Biochemist: The target is a bacterial HicB family antitoxin, from a toxin-antitoxin system, with this sequence: MNAMKYKGYAARVEFDADDRIFVGHLAGIRDIVGFHGASVIELETAFHEAVDDYLAACAKLGQPPHAPASGKVFLRVPPEVHSAVIMAAESEGKSLNQWAAQVLAEAAHLTCQIPTKGRILRSTG

The starting design is an 84-residue minibinder: MKIELPNAIIELDDEFLPVEFYMNFDEKNLEILLELWREIRREKDREKRVEIVLKYIDKFSGEISNLFISPKGQLIYKDPSYNQ

The two are predicted to dock like this:
């Protein structure tokens, strides 16, 4: 997946057919930061402004912004799961890291949170 | 200008449409927030945006805070429940 990035934040974008606009939000953080635009150029501009406004809002509240994801994950799993993962990775000719990254990437596309919860198809967001 | 409600203070300024509440975000509150944001995106007039916020404010459960709406209709909610 190829996403717009700015200051380490990534954008998730959807097309709103009812309003005929692009609607986006910052991905991978618990804070909700949304933006929109009627063209690709407007959307990219709105994305950059939303990140800057988000940082300003965090400063106004005296609260740190959530850091963009680093790409590093630390997991603790039961010993029997650990063994099974090693065996699976070896059977595919992959390192443990390669295998786990692939599995996590596939699973994460099924669990994307914020855009799937709202009813964006209506006139109200 | 300030508008004081039992669970909100709405301050009209040129940069943001701030709503100062504490909000407990569950699935219902998220749906209400997204509906509010959709109406805000369609409305350019600042005073009408205040009316839209007031229309939705009693639909949220609990207090709402850390919610900002920019002049361009961007939505920012800082989750207060996630402390380091």
């Amino acid at each position: 997946m190829n996403a717009m990035k700015y200051k380490g934040y990534a954008a998730r974008v959807e097309f709103d057919a009812d309003d005929r606009i692009f609607v986006g939000h910052l991905a991978g953080i618990r804070d909700i930061v949304g933006f929109h635009g009627a063209s690709v150029i407007e959307l990219e501009t709105a994305f950059h402004e939303a990140v800057d406004d988000y940082l300003a809002a965090c400063a106004k509240l005296g609260q740190p912004p959530h850091a963009p994801a680093s790409g590093k994950v630390f997991l603790r799993v039961p010993p029997e799961v650990h063994s099974a993962v090693i065996m699976a990775a070896e059977s595919e000719g992959k390192s443990l890291n390669q295998w786990a990254a692939q599995v996590l990437a596939e699973a994460a596309h099924l669990t994307c949170q914020i855009p799937t919860k709202g009813r964006i198809l209506r006139s109200t967001g | 200008m300030k508008i004081e409600l039992p669970n909100a203070i709405i301050e009209l300024d040129d940069e943001f449409l701030p709503v100062e509440f504490y909000m407990n975000f569950d699935e219902k509150n998220l749906e209400i927030l997204l509906e509010l944001w959709r109406e805000i995106r369609r409305e350019k007039d600042r005073e009408k945006r205040v009316e839209i916020v007031l229309k939705y404010i009693d639909k949220f459960s609990g207090e709402i805070s850390n919610l900002f709406i920019s002049p361009k209709g961007q939505l920012i909610y800082k989750d207060p429940s996630y402390n380091q």

How does it sit on the target?

Structural biologist: It has no reliably predicted position, so I can't assign it any contacts. All structures and outcomes here come from computation, not measurement.

Biochemist: What does Leu34Tyr do, in the binder's first helix?

Structural biologist: It is predicted to be tolerated, without gain. The tyrosine grazes the target's His25 and Ile32, apparently too lightly to matter. The starting design remains the reference, meaning the best design so far, from which each variant is made and against which it is judged.

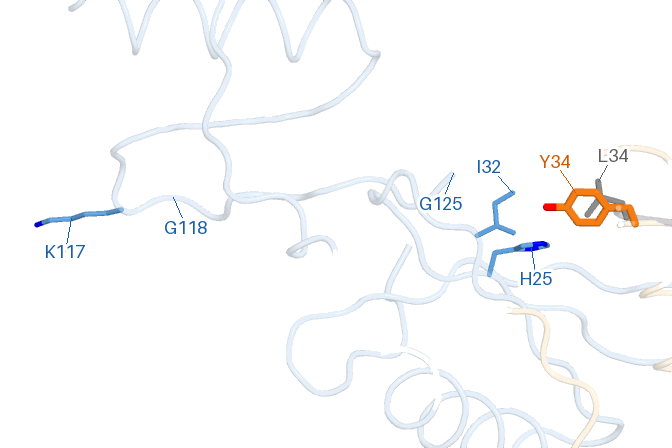
Binder Leu34Tyr with target His25 and Ile32, showing the old side chain in gray, the new one in orange and target residues in blue. The close-ups each come from a single predicted structure, whose polar contacts are dashed; only those that persist from model to model count as bonds in the text.

Biochemist: And Gln74Asn, in the binder's fifth strand?

Structural biologist: The calculation is indifferent to it. Asparagine keeps the amide on a side chain one carbon shorter, and the binder's placement stays uncertain.

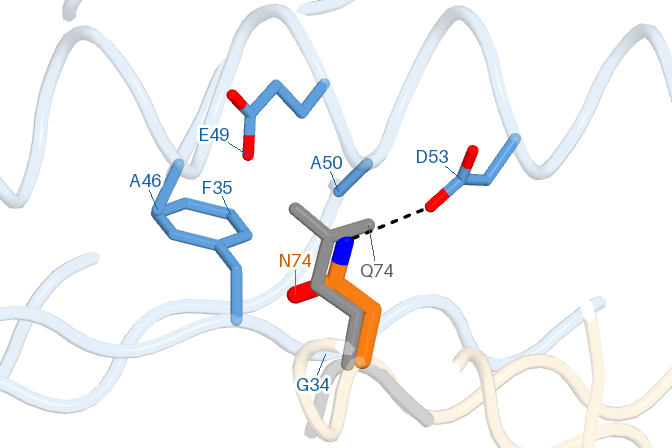
Binder Gln74Asn with target Phe35, Ala46, Glu49 and Ala50.

Biochemist: What about Tyr77Glu, along the same strand?

Structural biologist: That is disfavored, so tyrosine stays. An aromatic ring gives way to a negative charge, but neither design docks convincingly enough to tie the loss to a contact.

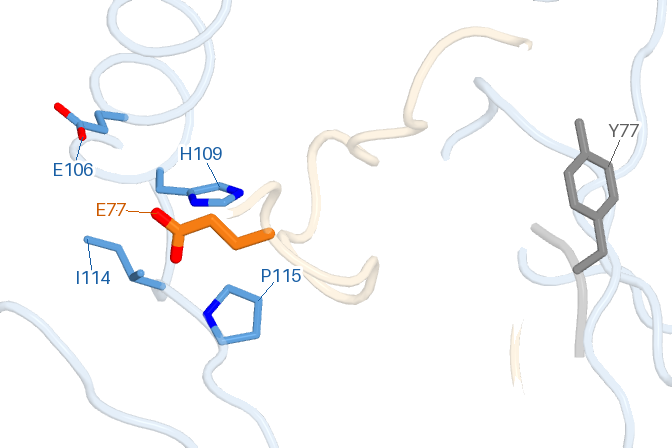
Binder Tyr77Glu, with the old binder laid onto the new pose, beside target Glu106, His109, Ile114 and Pro115.

Biochemist: Back in the first helix, how does Leu34Trp fare?

Structural biologist: It comes out level with the reference. Tryptophan offers much more hydrophobic surface than leucine, yet the binder still has no settled position.

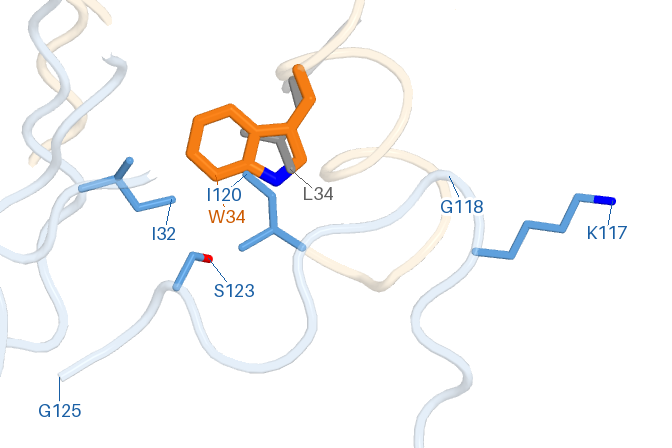
Binder Leu34Trp with target Ile32, Lys117 and Ile120.

Biochemist: And Arg41Glu, further along that helix?

Structural biologist: It is predicted to be damaging and is dropped. The charge flips from positive to negative, which could matter near acidic target residues, though neither model is dependable enough to show that.

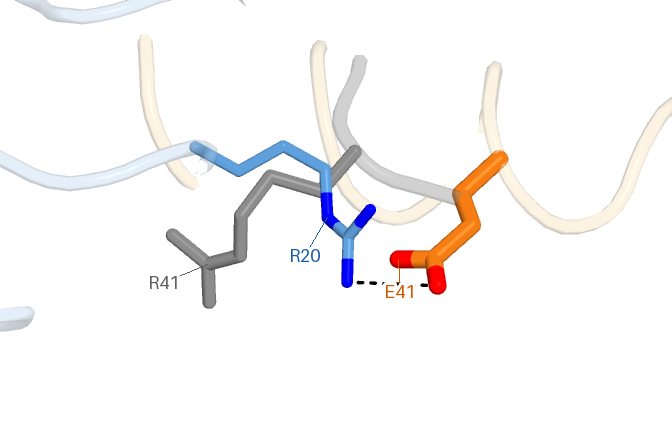
Binder Arg41Glu, with the old binder superimposed on the new pose, beside target Arg20.

Biochemist: What happens with Leu75Gln, in the fifth strand?

Structural biologist: The calculation disfavors it, and leucine is retained. A hydrophobic side chain becomes polar, but with both placements uncertain, contacts can't explain the result.

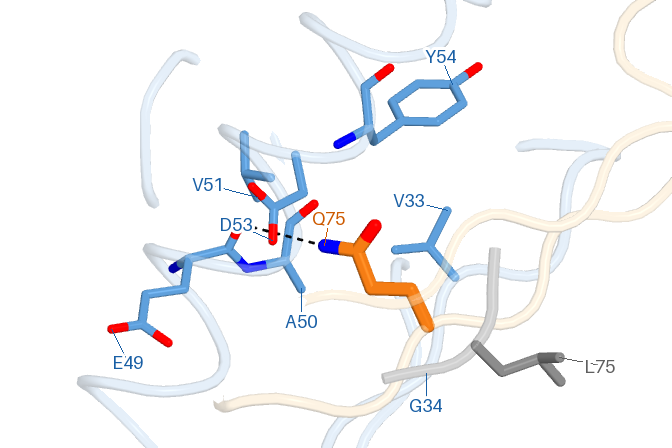
Binder Leu75Gln with target Val33, Gly34, Asp53 and Tyr54.

Biochemist: How about Arg38Lys, in the first helix?

Structural biologist: It is predicted to be neutral. Lysine preserves the positive charge, and the docking remains unresolved.

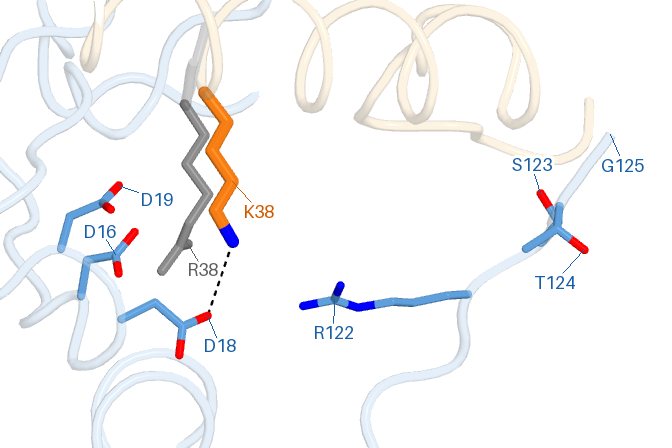
Binder Arg38Lys with target Asp16, Asp18 and Asp19.

Biochemist: And Leu30Ile, earlier in that helix?

Structural biologist: Neither favored nor disfavored. Moving the branch point of this hydrophobic side chain leaves the binder without a clear site.

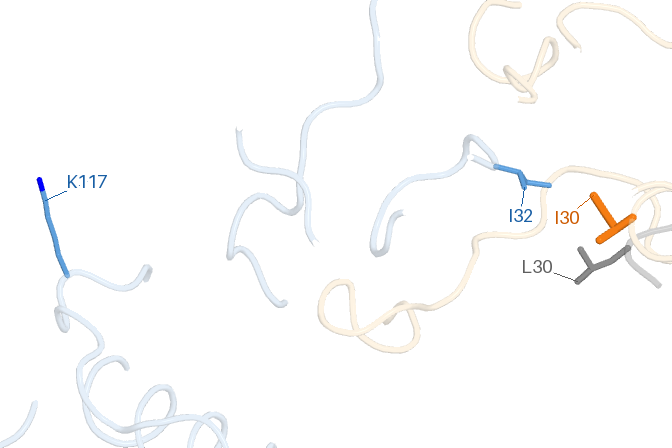
Binder Leu30Ile with target Ile32 and Lys117.

Biochemist: What does Leu34Thr do?

Structural biologist: It is predicted to be tolerated, with no advantage. Threonine is smaller, more polar and generally less suited to a helix than leucine, but there is no trustworthy interface to compare before or after.

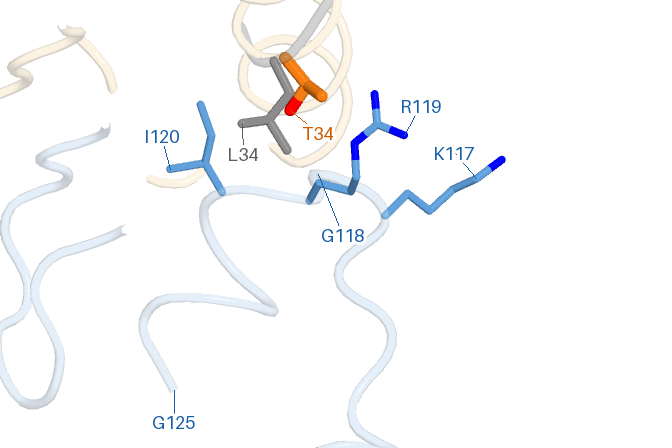
Binder Leu34Thr with target Lys117, Gly118, Arg119 and Ile120.

Biochemist: And Asn66Asp, in the binder's fourth strand?

Structural biologist: This variant is disfavored, so the starting design is still the reference. The two side chains have nearly the same shape, which suggests the added negative charge is responsible, but no reliable contacts confirm it.

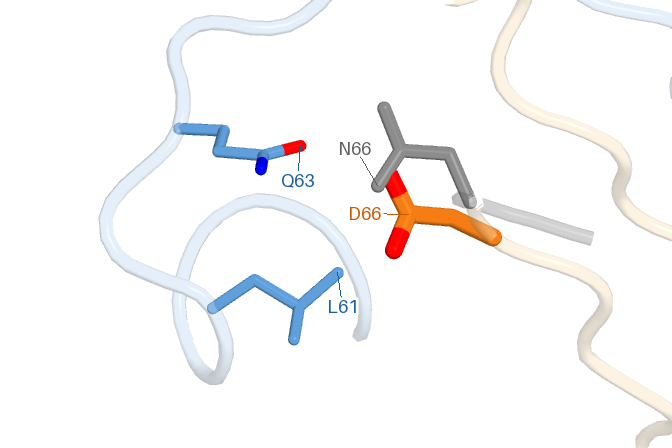
Binder Asn66Asp with target Leu61 and Gln63.

Biochemist: What about Gln74Tyr, in the fifth strand?

Structural biologist: It is favored by the calculation and becomes the reference. With glutamine the binder had no definite placement. Now its Tyr74 lies against the target's strand residues Phe35 and His36 and helix residues Ala46, Glu49 and Ala50, and forms a hydrogen bond to Glu49.

The small alanines plausibly leave room for a ring where strand meets helix, while the hydroxyl finds a polar partner. Neither glutamine nor asparagine offers that broad packing surface, which may be why exchanging one for the other makes no difference.

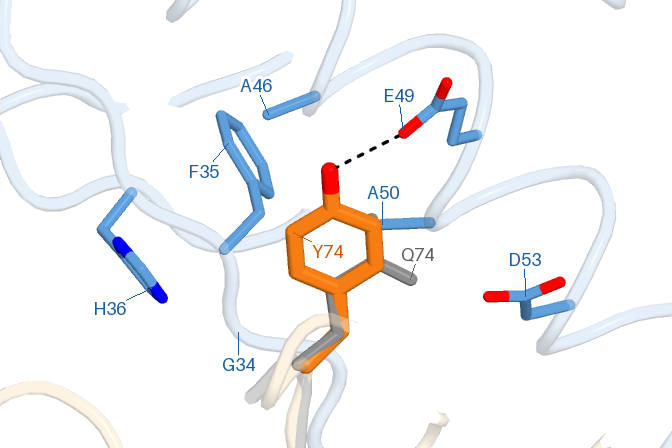
Binder Gln74Tyr with target Phe35, His36, Ala46, Glu49 and Ala50.

Biochemist: With Tyr74 in place, how does Pro18Tyr fare, in the third strand?

Structural biologist: It is predicted to be strongly advantageous, and the reference now carries both tyrosines. The proline made no consistent contact with the target, whereas Tyr18 rests against Leu61 on the target's helix. Elsewhere, binder Glu15 gains a salt bridge to target Lys60, binder Phe16 meets target Ala57, and binder Trp37 meets target His25. Binder Ser70 stops packing against target Asp53.

An aromatic ring suits a leucine surface, and replacing proline restores a backbone NH that may steady the strand. The size of the gain probably reflects better seating of the whole binder as well as the new ring contact.

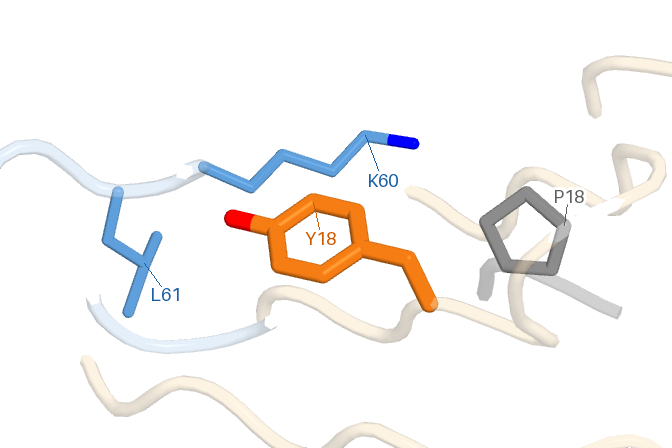
Binder Pro18Tyr with target Lys60 and Leu61.

Biochemist: And Leu75Lys, in the fifth strand?

Structural biologist: The calculation strongly disfavors it, so it is discarded. In the reference, binder Leu75 forms a backbone-to-backbone hydrogen bond with target Gly34. With lysine, the binder loses its defined position altogether.

Lysine could make the same backbone bond, so that contact alone doesn't explain the loss. Since glutamine is also disfavored here, I infer that a hydrophobic side chain helps hold this strand in shape for pairing.

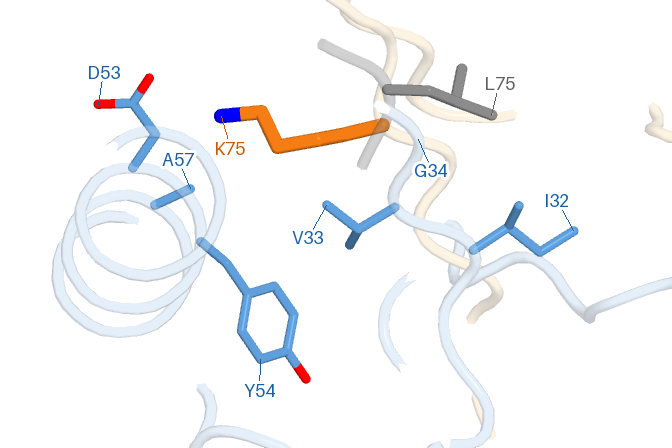
Binder Leu75Lys with target Ile32, Val33, Gly34 and Tyr54.

Biochemist: What does Asn24Ser do, in a binder loop?

Structural biologist: The prediction is essentially unchanged, and the reference stands. Neither small polar residue keeps in contact with the target, which fits the lack of effect.

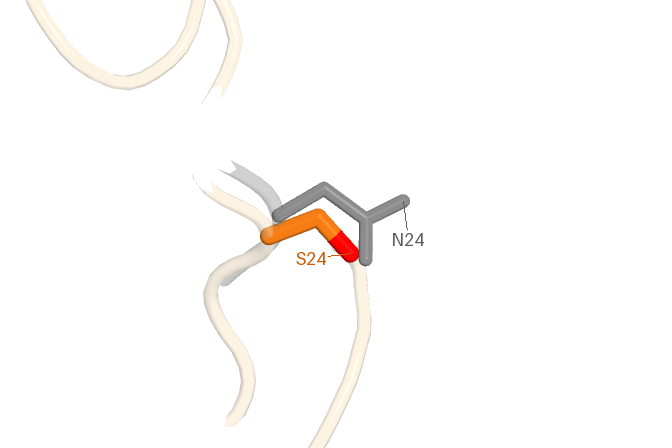
Binder Asn24Ser, with no target residue near enough to be drawn.

Biochemist: How about Lys78Leu, in the fifth strand?

Structural biologist: It is predicted to be tolerated, but brings no gain and isn't kept. The lysine lies against target Asp31, Cys58, Leu61 and Gln63, with a salt bridge to Asp31 and a hydrogen bond to the backbone of Pro64. Leucine gives up those polar bonds and nestles against target Asp31 and Tyr54, while binder Trp37 loses its contact with target His25.

New hydrophobic packing may offset the losses, or the lysine's bonds may be worth little in competition with water.

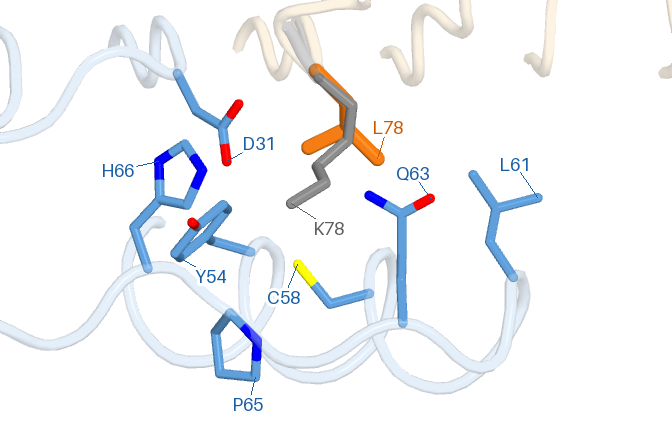
Binder Lys78Leu with target Asp31, Tyr54, Cys58, Leu61 and Gln63.

Biochemist: And Leu34Phe, in the first helix?

Structural biologist: The calculation has no real preference, so leucine stays. Leucine only brushes target His25, while phenylalanine sits against both His25 and Ile32. Extra contact evidently need not improve a design. Tyrosine, tryptophan and threonine are likewise neutral in the starting design, so this position seems to contribute little.

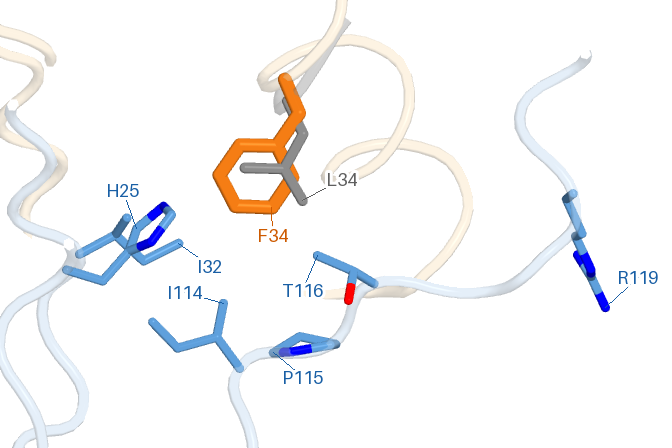
Binder Leu34Phe with target His25 and Ile32.

Biochemist: What happens with Trp37Ser, a turn further along?

Structural biologist: It is predicted to be severely damaging, and tryptophan is retained. Its rings cover Val23, His25, Gly34 and Phe35 on the target's strands, whereas the serine variant can't be placed with confidence. Glycine has no side chain, so it probably leaves a shallow hollow that tryptophan can fill and a small, polar serine cannot.

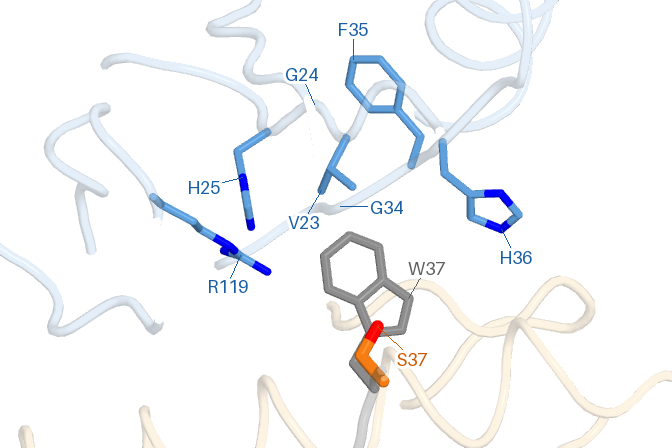
Binder Trp37Ser, with the variant laid onto the earlier design's pose, beside target Val23, His25, Gly34 and Phe35.

Biochemist: Which design comes out best overall?

Structural biologist: The one carrying Gln74Tyr and Pro18Tyr. The calculation favors it greatly over the start, and its interface is confidently predicted. Its sequence is: MKIELPNAIIELDDEFLYVEFYMNFDEKNLEILLELWREIRREKDREKRVEIVLKYIDKFSGEISNLFISPKGYLIYKDPSYNQ

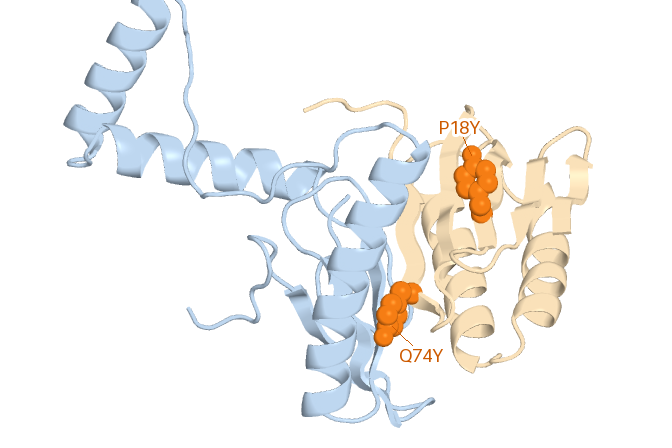
The whole final complex, with the target in pale blue, the binder in pale orange and the side chains from Pro18Tyr and Gln74Tyr as orange spheres.

Biochemist: So what does this target want from a binder?

Structural biologist: The predictions favor a paired strand supported by aromatic side chains. The backbones of binder Leu75 and Tyr77 bond to those of target Gly34 and Ile32. Binder Tyr74 fits between the target's strand and helix, Tyr18 covers target Leu61, and Trp37 spreads across the target's sheet. Binder Phe16, Phe68 and Ile76 add hydrophobic packing around target Ala57, though no variant tests them.

Complementary charges surround that core in the model. Binder Arg38, Arg41 and Arg42 face the acidic patch formed by target Asp16 and Asp19, which may explain why Arg41Glu is disfavored and Arg38Lys tolerated. Binder Asp13 and Glu15 pair with target Lys60, binder Lys72 with target Glu49, and binder Asp79 with target Arg30.

Binder positions 24, 30, 34 and 78 accept the substitutions tried, without benefit. The predictions argue against acidic residues at 41, 66 and 77, a polar or charged residue at 75, and a small polar one at 37. They favor tyrosine at 18 and 74, tryptophan at 37 and leucine at 75, with positive charge kept opposite the target's acidic patch.